Interviewer: The target is a UBC core domain-containing protein from Nematocida, with this sequence: MNSEQRILQERENWRKDRPFGFVAKPQMRKDKTLDLFNWICTIPGPEGSPFFGQDLSLKIEFLSSYPTSPPVVKFVQNIFHPNVYNDGYICLDLLDHAWSPSLNIKTILLAVQTLLAEPNIDSPANVKAANLYTQKPGEYNSIAIKRLSVKRKASQIGQ

The starting minibinder is: DEDASPEEIAEMIEEILDIAGVDAETRLRLRKILKRKRKSKRVKRLLRKYRFVKRSGYNEKQVALFKRHAHAVFEQLLAQE

Predicted structure:
């Protein structure tokens, strides 16, 4: 099965078995054609995190070798988190050396949601966030909430 | 991992430093730190991510993600010295 056929199958499977509150769909190009290799997604912020009660937007870019290769996953919003780089890319082992072709969009989105509540502080993508998470959790929560309030209107347009 | 020889690890370290593209002075410091801490969780994870990038055939997107990770690891390691 080539990458396009696999992505189309995952789109169909998503319609049948999506987790409550999650959204995942291909983006529309400016010429109104569907971009199957670039998706816009929404994750409900998990309980036990400063993101609880928020809808978090992210983009998934599938590479031409998908599912042999993992997709590239990036938050659209300004996420302050130990495992999210300053430009929004996500540091998660499932997205590189722990990737398996048996993983799919649903598995990725659920893993990202868990990561938001359960940061990996041993090898952070954002050292400042990791230090605050461990040493000053109140300040960590405050900064994460404040930065999220500057979210872009793009998620509202992409509905 | 347990099977990699010191020579293999040294070669991976040089490739990681090449990919990350640090200045010559920083490279010398990082080479020493990475060799000394080669069995730590942080450096073992860096080596695993490097092996993934190599297996990907140095895919442009995977290299860019690896650079982000490598620089974050380097920042943390240099701060602890």
């Amino acid at each position: 099965m080539n990458s396009e056929q696999r992505i189309l199958q995952e789109r169909e499977n998503w319609r049948k078995d999506r987790p409550f509150g999650f959204v995942a769909k291909p983006q529309m190009r400016k010429d109104k054609t569907l971009d199957l290799f670039n998706w816009i997604c929404t994750i409900p912020g998990p309980e036990g995190s400063p993101f609880f009660g928020q809808d978090l937007s992210l983009k998934i870019e599938f590479l031409s070798s998908y599912p042999t290769s993992p997709p590239v996953v990036k938050f659209v919003q300004n996420i302050f988190h130990p495992n999210v780089y300053n430009d929004g890319y996500i540091c998660l082992d499932l997205l590189d050396h722990a990737w398996s072709p048996s993983l799919n969009i649903k598995t990725i989105l659920l893993a990202v949601q868990t990561l938001l509540a359960e940061p990996n502080i041993d090898s952070p993508a954002n050292v400042k966030a990791a230090n605050l998470y461990t040493q000053k959790p109140g300040e960590y929560n405050s900064i994460a909430i404040k930065r999220l309030s500057v979210k872009r209107k793009a998620s509202q347009i992409g509905q | 991992d347990e099977d990699a020889s010191p020579e293999e690890i040294a070669e991976m370290i040089e490739e990681i430093l090449d990919i990350a593209g640090v200045d010559a002075e920083t490279r010398l410091r990082l080479r020493k730190i990475l060799k000394r801490k080669r069995k730590s969780k942080r450096v073992k994870r860096l080596l695993r991510k490097y092996r993934f990038v190599k297996r990907s055939g140095y895919n442009e997107k995977q290299v860019a993600l690896f650079k982000r990770h490598a620089h974050a690891v380097f920042e943390q390691l240099l701060a602890q010295e």

Designer: All the structures and binding outcomes here are computed predictions, not measurements.

Interviewer: What does R68Q do to the starting design?

Designer: This mutant is predicted to bind far more weakly. R68, on the binder's fourth helix, lies against the target's loop residues Y85, D87 and Y89 and forms a salt bridge with D87. Neutral glutamine cannot form that bridge, which may matter here, but the mutant's placement is too uncertain to read its contacts. The starting design remains the reference.

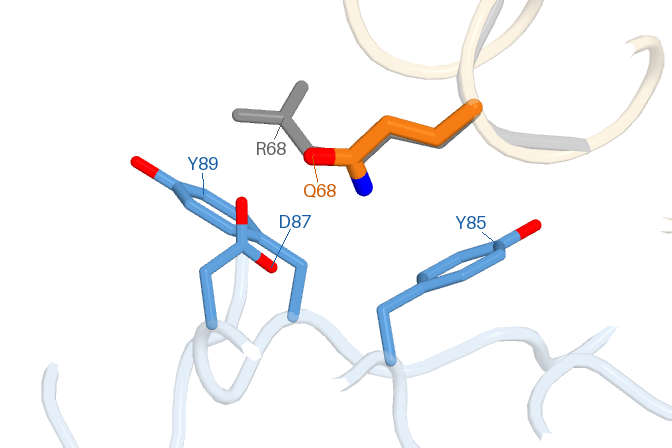
R68Q laid onto the earlier design's pose near target Y85, D87 and Y89, with the old side chain gray, the new one orange and target residues blue. Each close-up shows one of several predicted models, with close polar atoms joined by dashes; some don't hold up in repeat predictions, and the text doesn't count them.

Interviewer: And Q76M, further along that helix?

Designer: Predicted affinity increases, and this becomes the reference. Both side chains rest against the target's P124 and V127, but methionine plausibly suits those nonpolar residues better than a polar amide does. The binder's third helix adjusts too. Its R42 gains contact with target P124 and a hydrogen bond to the I121 backbone, while its R45 trades hydrogen bonds to target S123 for one to the D122 backbone.

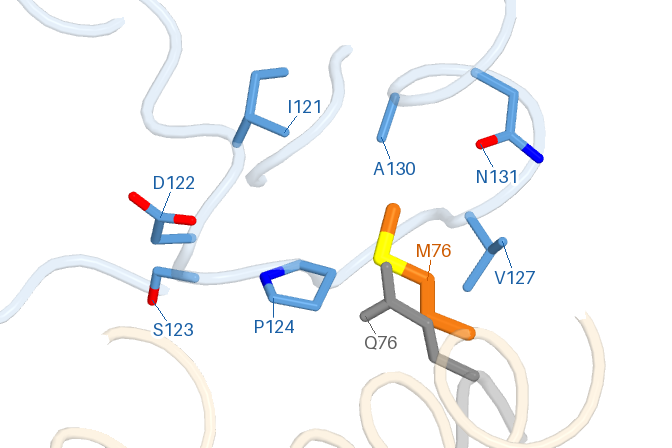
Q76M with target residues I121 to P124 and V127.

Interviewer: With M76 in place, how does R68E fare?

Designer: It underperforms badly in silico. The arginine bridges to target D87 and touches Y85 and Y89. Glutamate would put a negative charge near that aspartate, so repulsion is a reasonable guess, although the model cannot place this mutant reliably.

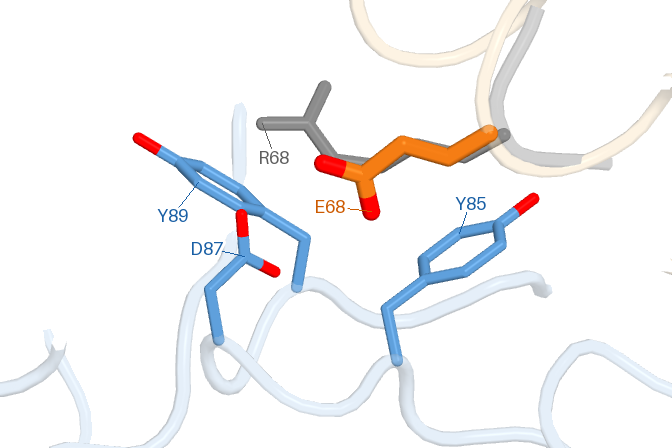
R68E with target Y85, D87 and Y89.

Interviewer: What about R68Q on this reference?

Designer: Now it is predicted to bind more tightly, and the reference becomes Q76M+R68Q. Glutamine replaces the salt bridge to target D87 with a hydrogen bond, keeping contact with Y85 but not Y89. The binder's H69 now leans on Y85 and loses its backbone hydrogen bond to it. Binder K61 loses some contact with target E61, and binder L65 leaves target V72.

So the salt bridge is dispensable here. Perhaps M76 steadies the interface enough for glutamine to settle in. The same change can have opposite outcomes in designs a single residue apart.

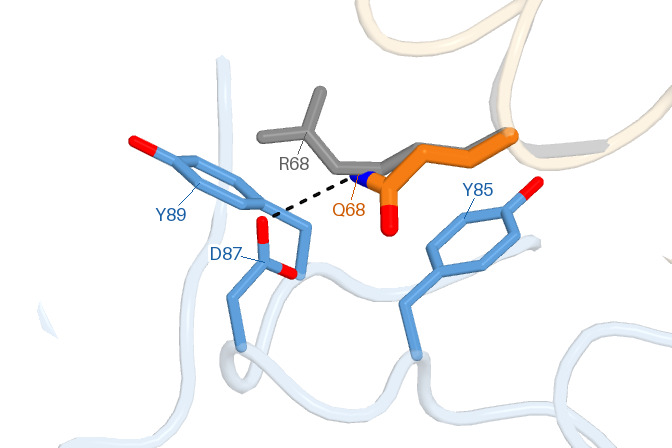
R68Q with target Y85, D87 and Y89.

Interviewer: What happens with M76L?

Designer: Predicted affinity decreases sharply. Leucine touches the target's P124 and V127 just as methionine does, so the contacts don't explain the drop. Its branched shape may fit less well than methionine's flexible chain.

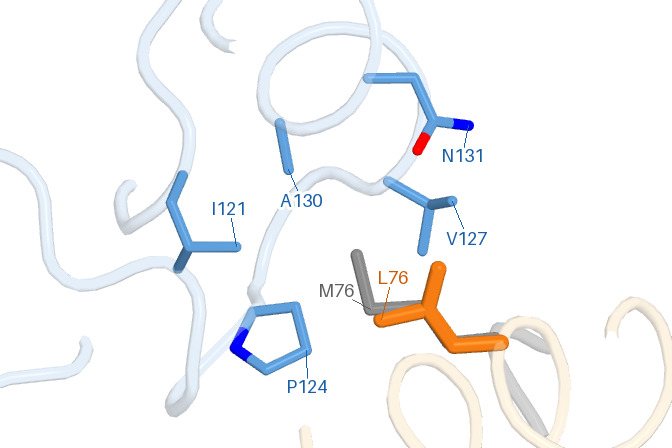
M76L with target I121, P124, V127, A130 and N131.

Interviewer: And V73I, about a turn back along the helix?

Designer: The mutant is predicted to bind more weakly. Either residue meets target P124, but with isoleucine the binder's R42 and A72 both lose contact with that proline, and R42 rests against target D122 instead. The extra bulk may nudge its neighbours away, so valine stays.

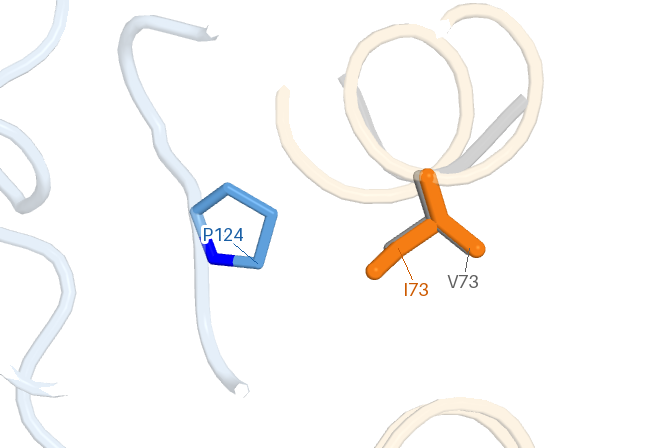
V73I with target P124.

Interviewer: On the third helix, what does R42M do?

Designer: It outperforms the reference in silico and is carried forward, giving Q76M+R68Q+R42M. Arginine makes a salt bridge with target D122, hydrogen bonds to the I121 backbone and touches P124. Methionine gives up those polar interactions and lies against D122 and P124. I infer that nonpolar cover for this loop is worth more here than polar bonds, which must compete with water.

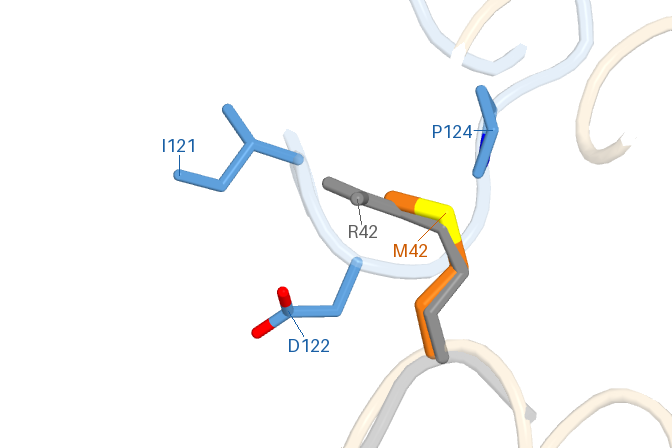
R42M with target I121, D122 and P124.

Interviewer: How does M76T compare with that reference?

Designer: Predicted affinity decreases. Where methionine sits against the target's P124 and V127, threonine only grazes them. It is probably too short, and partly polar besides, to cover that patch.

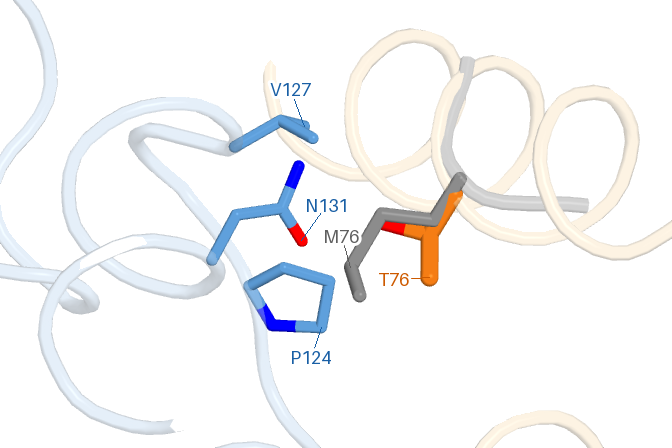
M76T with target P124, V127 and N131.

Interviewer: What is the effect of K49A?

Designer: Binding is predicted to be much weaker. This third-helix lysine forms salt bridges with the target's D93 and D96 and lies along D96 and H97. Alanine has no charge and hardly reaches D96 or H97. Other contacts go as well: binder M42 with target D122, binder R45's hydrogen bond to the D122 backbone, and some of binder H69's contact with target P124. That suggests the lysine helps seat both helices.

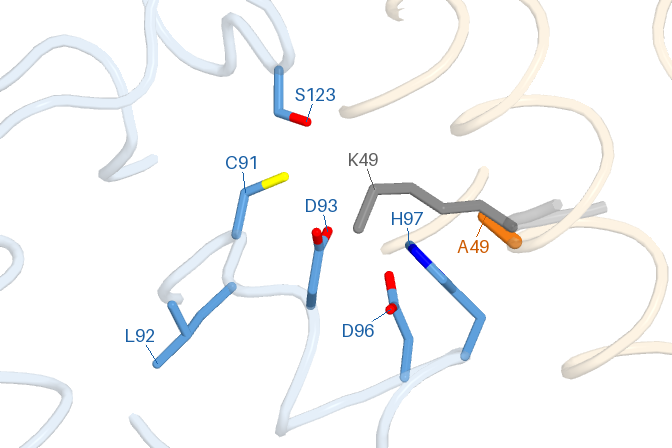
K49A with target D93, D96, H97 and nearby residues.

Interviewer: And L65K, on the fourth helix?

Designer: That one underperforms in silico. Both residues touch target Y89, so the contacts give no clear reason. Leucine may simply be a better partner for an aromatic ring than a flexible, charged lysine.

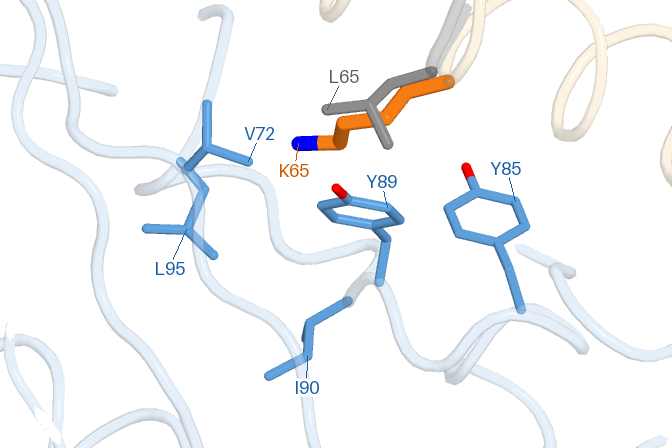
L65K with target V72, Y85, Y89, I90 and L95.

Interviewer: What about H69K?

Designer: It is predicted to bind more weakly. Histidine nestles among the target's Y85, C91, S123 and P124 and hydrogen bonds to the P124 backbone. Lysine keeps that bond and the C91 contact, and adds hydrogen bonds to S123, but loses the snug fit against the rest. Binder M42 also parts from target D122, and binder A72 and V73 from P124. Extra hydrogen bonds apparently don't make up for the ring's shape.

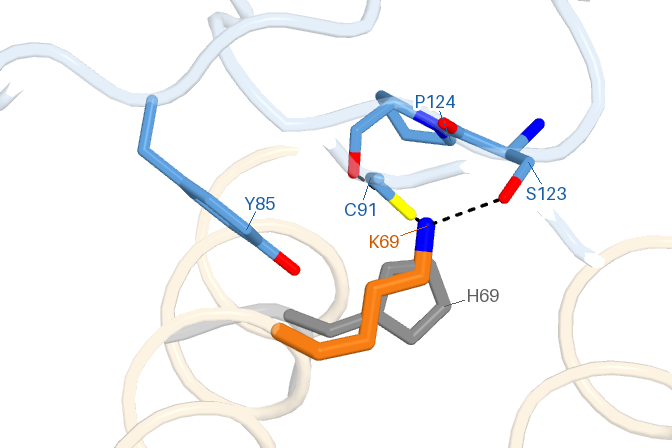
H69K with target Y85, C91, S123 and P124.

Interviewer: Back on the third helix, how does K41F do?

Designer: Predicted affinity falls steeply. Lysine lies against target D122, where a positive charge should be welcome and a bulky aromatic ring may not be. That is only an inference, since no trustworthy binding arrangement emerges for the mutant.

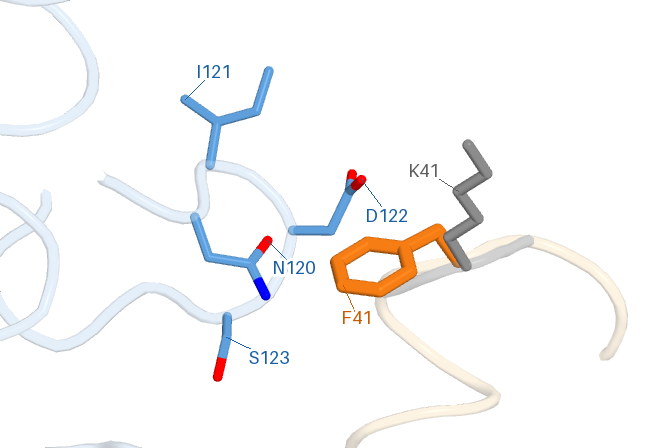
K41F laid onto the earlier design's pose near target N120 to S123.

Interviewer: What does M76L do now that M42 is present?

Designer: It again underperforms in silico, though less severely. Leucine still meets the target's P124 and V127, and binder K61 even gains contact with target E61. The contacts again leave the loss unexplained, but methionine is favored in both backgrounds.

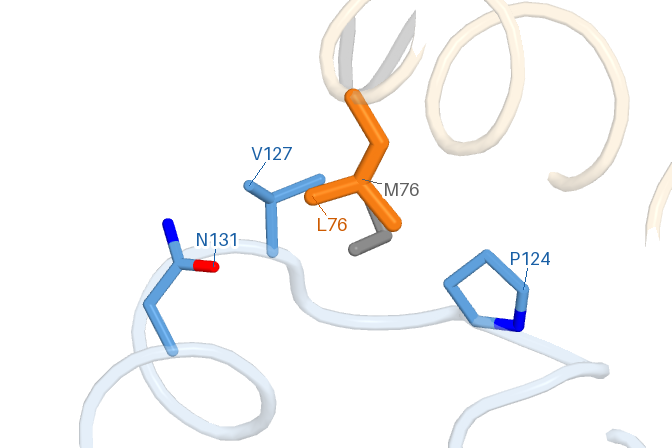
M76L with target P124, V127 and N131.

Interviewer: And M12E, on the first helix?

Designer: Predicted affinity is essentially unchanged. Neither residue makes lasting contact with the target, which probably explains the tolerance. The reference keeps its methionine.

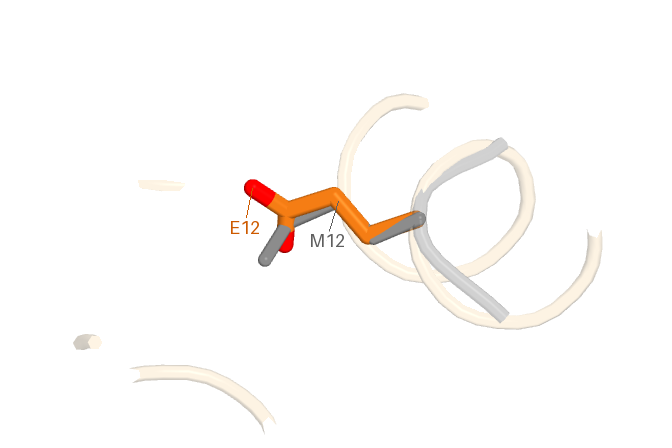
M12E, with no target residue close enough to be drawn.

Interviewer: What comes of R48K?

Designer: It performs about the same in silico and is not carried forward. Arginine and lysine both reach from the third helix to target H97, so either long, positive side chain seems to serve.

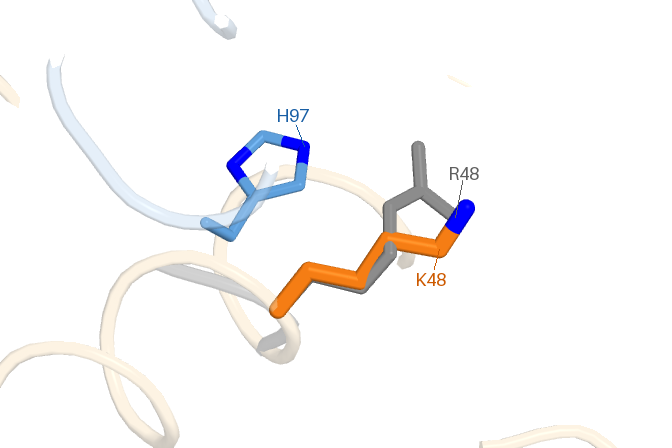
R48K with target H97.

Interviewer: And R55W, further along the same helix?

Designer: The mutant is predicted to bind about as tightly as the reference, so R55 stays. Arginine just brushes target H97, while tryptophan rests against target T68. A new contact at what seems to be the rim brings no clear gain.

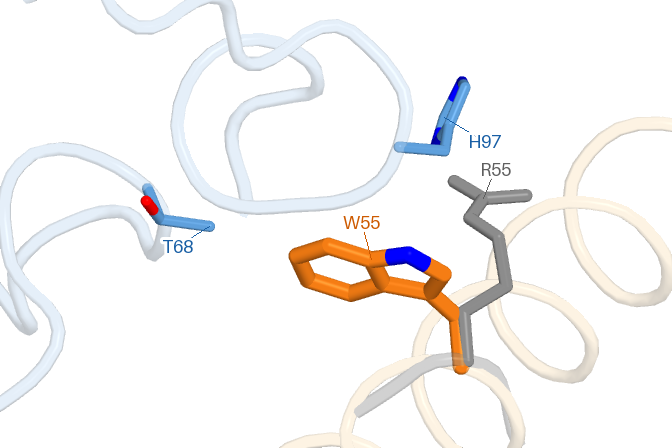
R55W with target T68 and H97.

Interviewer: Which design is best overall?

Designer: R42M+R68Q+Q76M, which has a confidently modelled interface and is predicted to bind far more tightly than the starting design. Its sequence is: DEDASPEEIAEMIEEILDIAGVDAETRLRLRKILKRKRKSKMVKRLLRKYRFVKRSGYNEKQVALFKQHAHAVFEMLLAQE

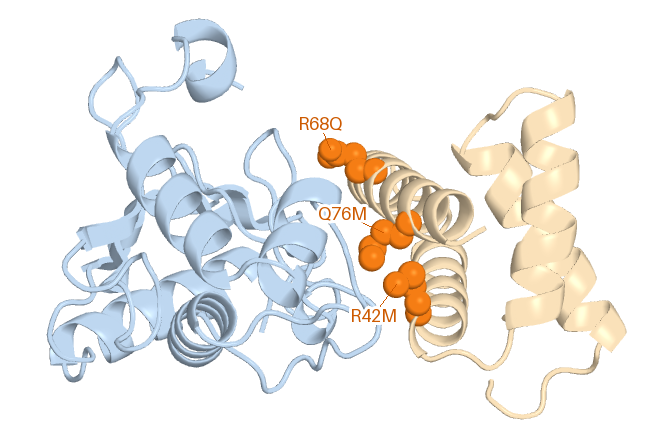
The final complex, with the target pale blue, the binder pale orange and the side chains that differ from the start as orange spheres.

Interviewer: What does this target want from a binder?

Designer: The predictions favor nonpolar cover around the target's P124 and V127, supplied by methionines at binder positions 42 and 76, with the smaller A72 and V73 between them. They favor histidine at binder 69, fitted between target Y85 and P124, and leucine at binder 65 against target Y89. At binder 68, glutamine is preferred for meeting target D87, but it helps only in the design already carrying M76.

They also favor positive charge facing the target's aspartates: binder K49 at D93 and D96, and K41 beside D122. Binder R45 bridges to target D93, K61 bridges to target E61, and F52 covers target P70, D96 and H97, though no mutant tests those positions. Binder positions 12, 48 and 55 tolerate the changes tried.

The predictions argue against alanine at binder 49, phenylalanine at 41, glutamate at 68, lysine at 65 or 69, isoleucine at 73, and leucine or threonine at 76. Around the target's P124, they appear to reward close fit over additional polar bonds.